Designing a minibinder against an Asgard SCP2 domain-containing protein

The target is an SCP2 domain-containing protein from the Asgard group; the chain used here may be one domain of it. SCP2 domains are best known for binding lipids.

Target sequence: MSFKEKLEKTAKKVSMFSNLAGPLIGSILPIANSNVFFNIEDGTGCTMEIRDLNIEIKDGRVEPVSLELSGKETNFLDLINGDRSFASAWVNELVSVKGVKNNLLNALVIGMILSM

The binder is a minibinder of 76 residues, built mainly from two helices joined by a loop.

Starting design: NEEETEEQIEQALKLYDKIKELKAKLEEKLENEEEEEIDEEEKEMLKMLLKMLKQALKDFILFLAKYEEVPKEEEN

A model of the two together, with the target as the first chain:
């Protein structure tokens, strides 16, 4: 299963949780309202669009992008499969991050989403 | 610039405190599941959310260290 396909499943899961446990997720998820581009170096990238309690995954780069994560698909798969945290991947340079200077909260929330 | 970086770190520390608070609320809700009448689907959802919050707290220091250096204030 591709990273995009797994990310789509995670996005649906988060949207379902928001509908069922809205007060808990509703205090965190909107902090990351933005477009996050996953630049898959050895494949086709995708964009995660976060709008309040809804997450959509689209092919390619869809502006406006506030945060861009770059890396090989296997590194992104390690994140979404739970084999490595986003923080660890960033520290070990398995994934690089652009736009984080003014979007630290977005990055923190993205790491949480990827761990679901 | 340095002012924007400090503002980002300050907001991240506030988020950390919020995550700790939410984790405690979820733990309390799961401890009182009989009194709260939580169905099985909701219980599994809350457990997944709790796992996510625990992971976020674990990785917080690594995240901030990579974002910049260790927190500026030290505990006495």

The structures and the outcomes below are all computed, not measured: each replacement is judged from a predicted model of the complex. Whether any of these designs binds in reality is unknown.

The site on the target is mostly greasy. Helix residues such as F17, L20, L24, I28, L104, L105, L108 and M112 form much of it, with the aromatic rings of F86 and W90 to one side. Polar groups sit at its edge, including S85, K101 and N102. In the starting model, binder helix 1 lies along L24, I28, L104 and L105 of the target, with binder Q8 near N102. Binder helix 2 runs from the target's F17 to W90 and K101. Each trial below changes the best design so far, called the reference.

Trial 1. The replacements are E4R + F63I, at the start of binder helix 1 and late in helix 2. Together they are predicted to be harmless, with no real change, and the reference stays. R4 gains an H-bond to target N102, which E4 only grazed. I63 still touches the target's F86, A87 and L108 but loses W90, L104 and A107, perhaps because isoleucine is smaller and has no ring. The gain and the loss may offset each other.

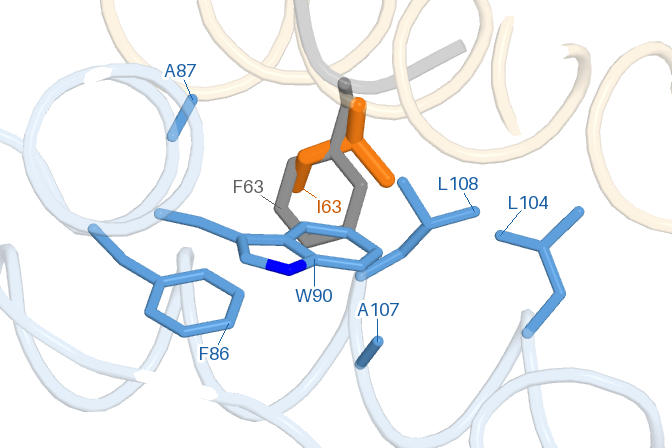
Close-up of F63I, with the old side chain in gray, the new one in orange and target residues F86, A87, W90, L104, A107 and L108 in blue. In every panel, a dashed line is a polar contact in that particular model; the discussion ignores those that don't recur across predictions.

Trial 2. D59Y swaps an acid in binder helix 2 for a bulky aromatic. Predicted affinity falls far, and the reference is kept. In the reference, D59 H-bonds to target S85 and lies against A87. With Y59 the model no longer settles on a trustworthy placement, so no new contacts can be read. A likely reason is that tyrosine brings much more bulk and no negative charge.

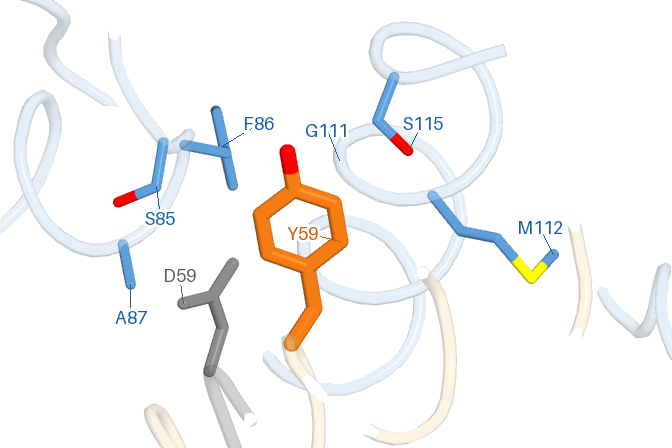
Close-up of D59Y, with target residues S85, F86, A87, G111, M112 and S115.

Trial 3. Q8N + L22P + L49N touches both binder helices. The set is computed to be strongly unfavorable and is dropped. In the reference, Q8 H-bonds to the backbone of target L104, L22 sits on L24 and I28, and L49 on I25. The variant has no reliable pose. Proline tends to break helices, so L22P is a plausible cause, but the trial can't separate the three.

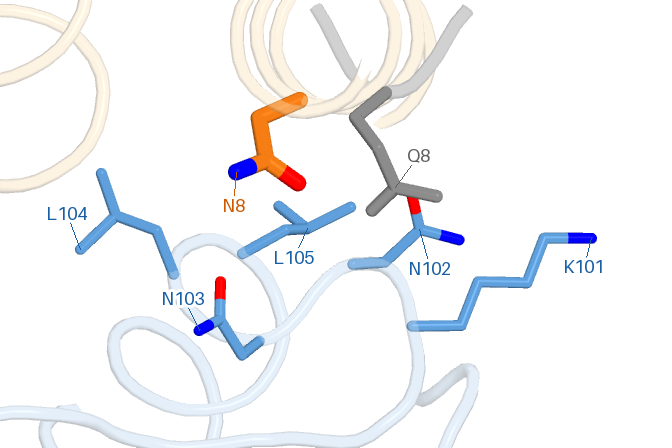
Close-up of Q8N, with target residues K101, N102, N103, L104 and L105.

Trial 4. L15W + K66W puts a tryptophan in each binder helix. Predicted affinity falls plainly, and the reference stands. The contacts alone don't explain this: W15 reaches more of the target than L15 did, adding I28, P30, V109 and M112 to L105 and L108. Elsewhere, W66 keeps W90 but loses V91, and binder K18 loses its H-bond to the backbone of S27. Perhaps the larger side chains fit only by disturbing their neighbors.

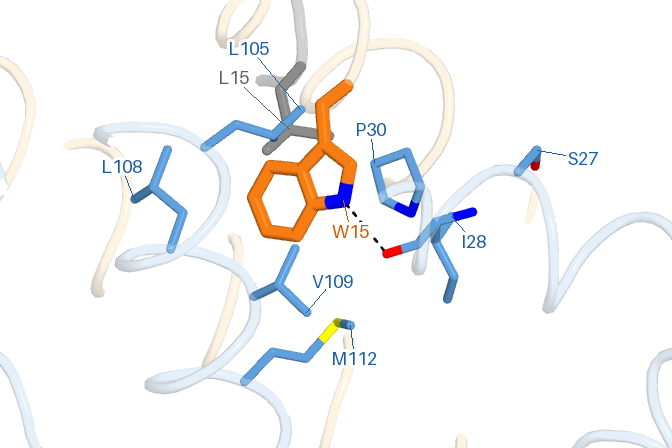
Close-up of L15W, with target residues S27, I28, P30, L105, L108, V109 and M112.

Trial 5. T5S trims a methyl group near the start of binder helix 1. It is predicted to be harmless, leaving affinity about where it was, and the reference is unchanged. Both side chains only graze target K101. Binder K18 again loses its H-bond to the backbone of S27, this time without a visible cost.

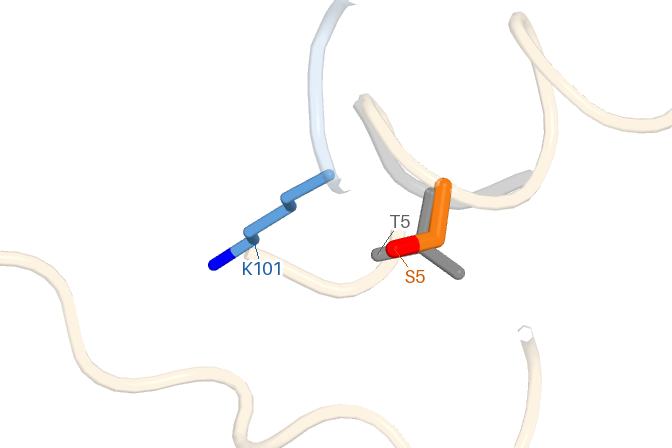
Close-up of T5S, with target residue K101.

Trial 6. Q8M + M48W + M52F makes one polar binder position greasy and two methionines aromatic. The combination is predicted to be very harmful and is not carried forward. Q8 had H-bonded to the backbone of target L104, M48 had covered K13 and F17, and M52 had met M112 and M116. No dependable pose remains to show what replaces them. Methionine can't make glutamine's side-chain H-bond, which may contribute, but the blame can't be divided.

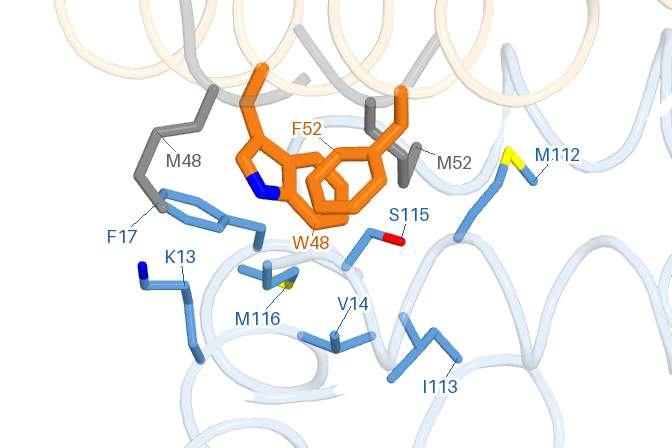
Close-up of M48W and M52F, with target residues K13, V14, F17, M112, I113, S115 and M116.

Trial 7. N1W + M52I + Y67E changes the binder's first residue and two positions in helix 2. Predicted affinity drops steeply, so the reference remains. N1 has no steady contact with the target, while Y67 lies against W90, V100, K101 and L104 and H-bonds to the backbone of K101. Glutamate has no aromatic ring to cover that area, a possible reason for the fall. The model's pose is too uncertain to test it, or to clear M52I.

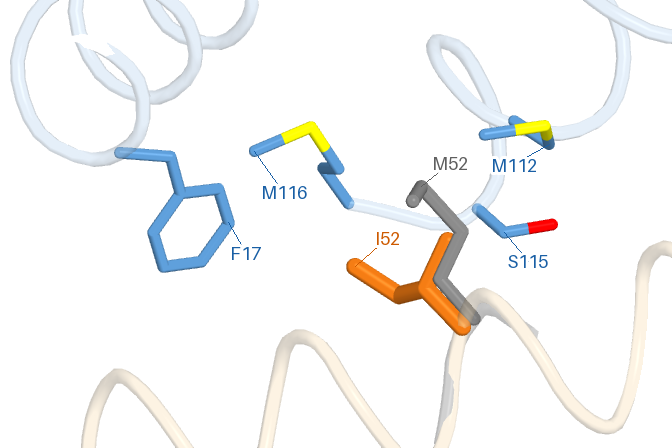
Close-up of M52I, with target residues F17, M112, S115 and M116.

Trial 8. N1E + M48Y pairs a change at the binder's loose end with one in helix 2. It is computed to be highly unfavorable, and the reference holds. Since N1 makes no steady contact, suspicion falls on position 48, where methionine covered target K13 and F17. Tyrosine is bulkier and more rigid, which may not suit that spot. The variant's placement is unreliable, however, and neither replacement was tried alone.

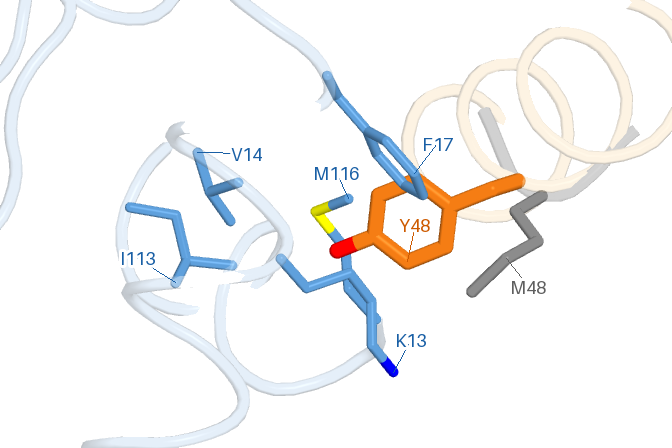
Close-up of M48Y, laid onto the earlier design's pose, with target residues K13, V14, F17, I113 and M116.

Trial 9. F63G removes a whole aromatic side chain from binder helix 2. Predicted affinity rises clearly, and this design becomes the new reference. The lost contacts would suggest the opposite: F63 covered target F86, A87, W90, L104, A107 and L108, and G63 merely brushes A87, W90 and L108. But binder D59 gains an H-bond to the backbone of A87, and F60 now meets M112. Losing the bulk may let nearby residues settle better.

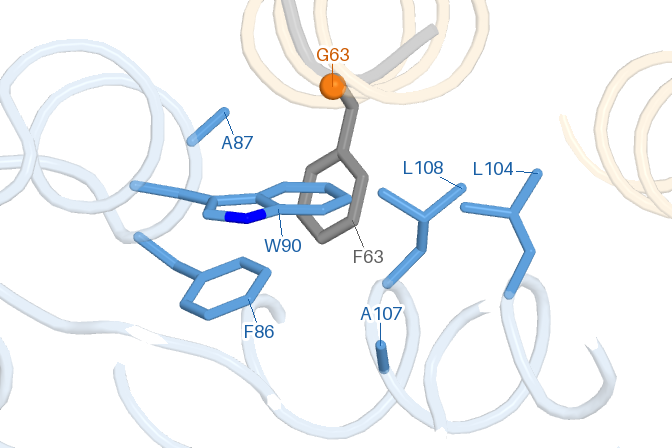
Close-up of F63G, with target residues F86, A87, W90, L104, A107 and L108.

Trial 10. L15N + I19M + Q55M works on the middle of both binder helices. It is predicted to be very harmful, and the F63G design stays as the reference. There, L15 sits on target I28, P30 and L105, and I19 on I28 and M112, while Q55 has no steady contact. Asparagine is polar and poorly matched to such a greasy patch, a likely contributor. No confident model shows the new contacts, and the three effects remain tangled.

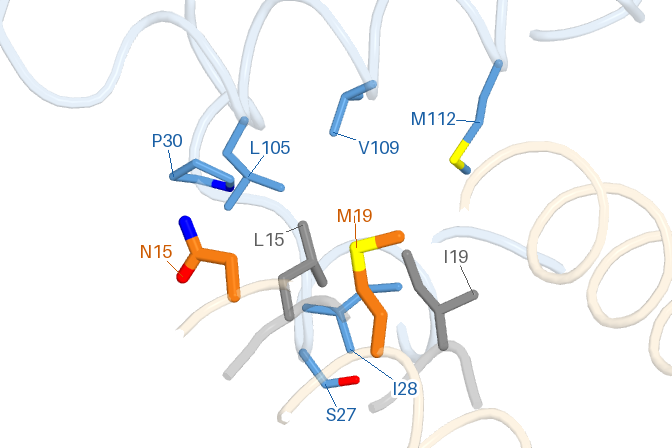
Close-up of L15N and I19M, with target residues S27, I28, P30, L105, V109 and M112.

Trial 11. Q11I + Q55D + G63L restores a greasy side chain at position 63 and alters two binder glutamines. Predicted affinity falls far, and the reference is retained. Q11 only skims target L105, and Q55 touches nothing steadily. Leucine brings back bulk at position 63, which may be unwelcome, but the pose is unclear and the other two replacements can't be excluded.

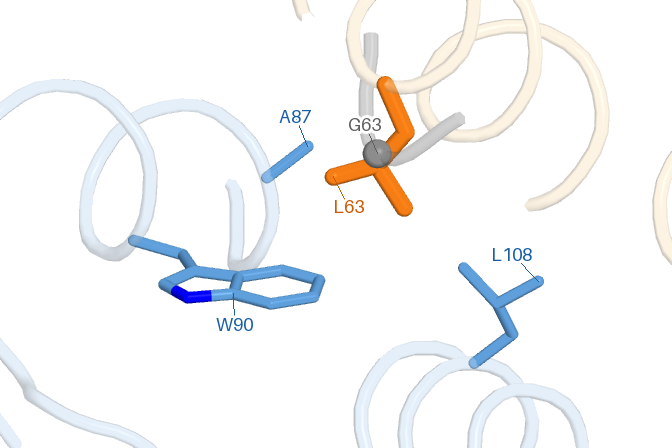
Close-up of G63L, with target residues A87, W90 and L108.

Trial 12. I38L swaps one greasy residue for another in the loop between the binder helices. It is predicted to be harmless, with essentially no change, and is not adopted. Neither side chain has a steady contact with the target, which fits the flat result.

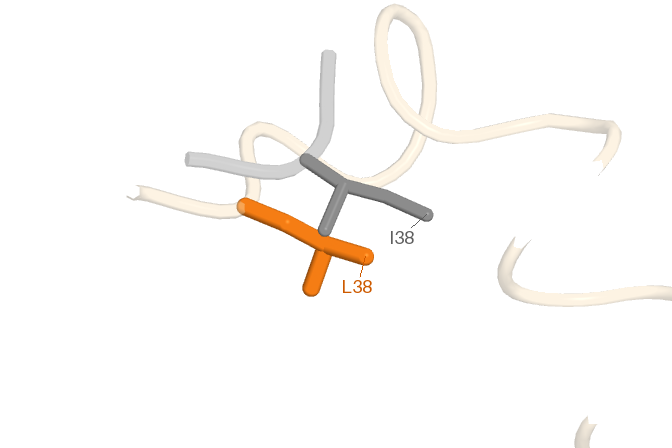
Close-up of I38L, where no target residue is close enough to be drawn.

Trial 13. A12Y + D59K enlarges a small residue in binder helix 1 and reverses a charge in helix 2. The pair is computed to be deeply unfavorable, so the reference stays. A12 had rested on target L104, while D59 had H-bonded to S85 and to the backbone of A87. Lysine's opposite charge may not suit D59's surroundings, though tyrosine's bulk could matter as much. The model gives no firm pose to decide between them.

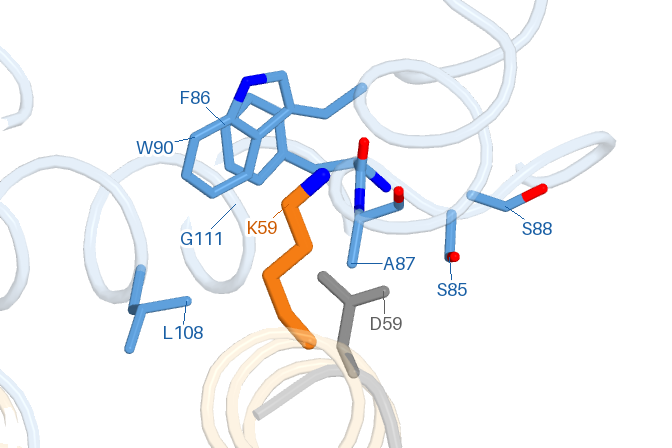
Close-up of D59K, laid onto the earlier design's pose, with target residues S85, F86, A87, S88, W90, L108 and G111.

Trial 14. M48Q + M52V replaces two methionines in binder helix 2. The pair is predicted to be helpful, by a clear margin, and becomes the new reference. Q48 still covers target F17, and V52 keeps M116 but gives up M112. Around them, binder K25 gains L24, while E42 and L46 both gain L20. Less bulk at position 52 may allow this shift, but the credit belongs to the pair.

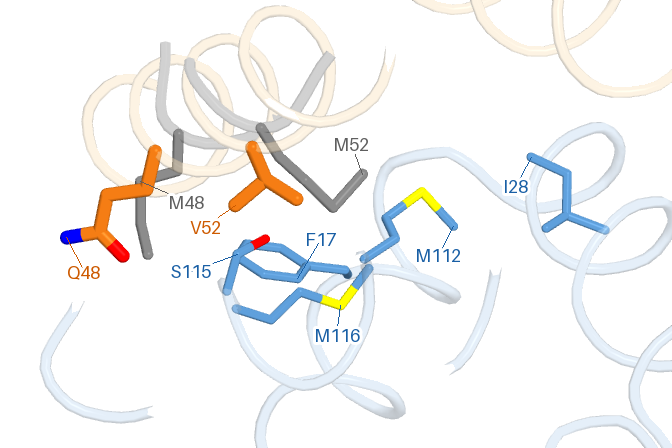
Close-up of M48Q and M52V, with target residues F17, I28, M112, S115 and M116.

Trial 15. L62I exchanges similar greasy side chains in binder helix 2. Predicted affinity stays about level, and the reference is not replaced. I62 keeps target A87 but loses S88 and V91, while binder D59 gains an H-bond to the backbone of F86. The two residues are equal in size and greasiness, which may be why so little changes.

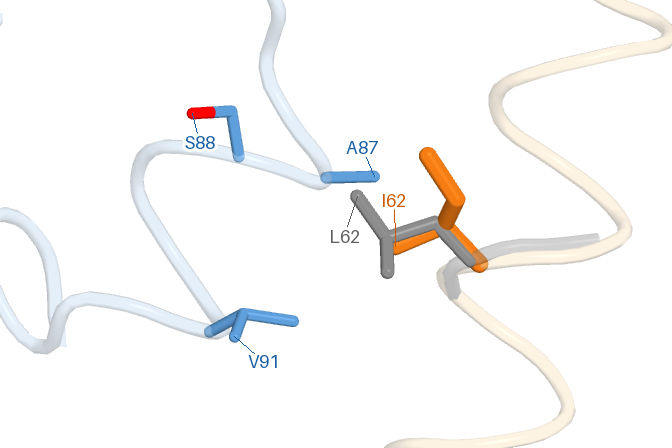
Close-up of L62I, with target residues A87, S88 and V91.

Trial 16. E37G + L62I + L64I combines a loop change with two leucine-to-isoleucine swaps in binder helix 2. Predicted affinity rises clearly, and the design becomes the reference. I62 again keeps only target A87, I64 grazes L108 where L64 grazed L104, and residue 37 touches nothing. Binder K29 gains an H-bond to the backbone of L20, but D59 loses the one to the backbone of A87. L62I was neutral alone, so the gain probably needs E37G, L64I or the combination; the contacts don't settle which.

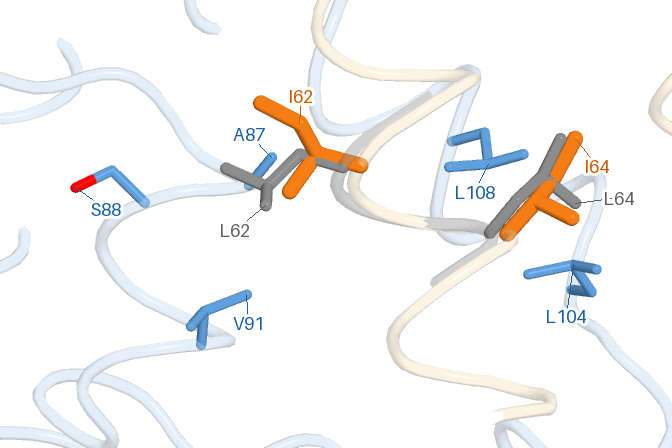
Close-up of L62I and L64I, with target residues A87, S88, V91, L104 and L108.

The design from trial 16 is the overall best, predicted to bind far better than the start. It carries E37G, M48Q, M52V, L62I, F63G and L64I.

Final design: NEEETEEQIEQALKLYDKIKELKAKLEEKLENEEEEGIDEEEKEMLKQLLKVLKQALKDFIIGIAKYEEVPKEEEN

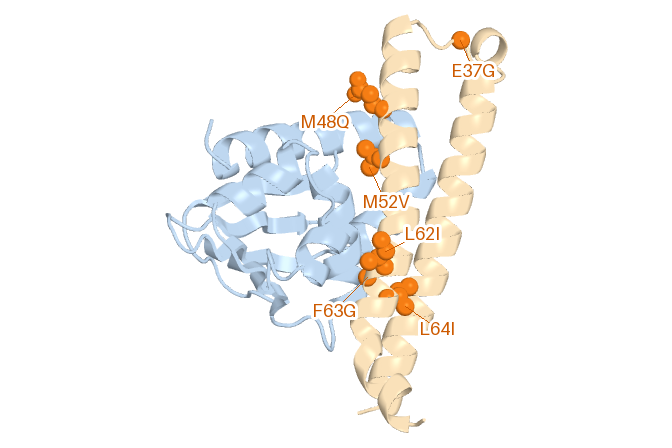
The whole final complex, with the target in pale blue, the binder in pale orange and the side chains that differ from the start as orange spheres.

What does this target want from a binder? The predictions favor greasy side chains of moderate size along helix 1, where L15 and L22 meet the target's L24, I28 and I31. Tryptophan and asparagine at position 15 both appeared in sets that fared worse, though never alone. At the polar edge, the predictions favor keeping Q8, which H-bonds to the backbone of the target's N102, N103 and L104, and Y67, which does the same at K101. Both positions were changed only within failing groups, so that advice is tentative.

The firmest warning concerns position 59. The acid there H-bonds to target S85, and tyrosine alone was predicted to be very costly; lysine failed too, alongside A12Y.

Helix 2 seems to prefer modest bulk. At position 63, glycine beat phenylalanine in the computed ranking, isoleucine made no clear difference alongside E4R, and leucine appeared in a failing set. At 48 and 52, glutamine and valine did well as a pair, while the aromatic replacements all sat in failing sets. So did M52I, a reminder that a small side chain is no guarantee. Swaps at T5 and I38, which hardly meet the target, cost little. The broad lesson is that touching more of this target isn't the same as a better predicted fit: the predictions favor a close match along the greasy groove, a few well-kept H-bonds at its rim, and caution with large aromatics.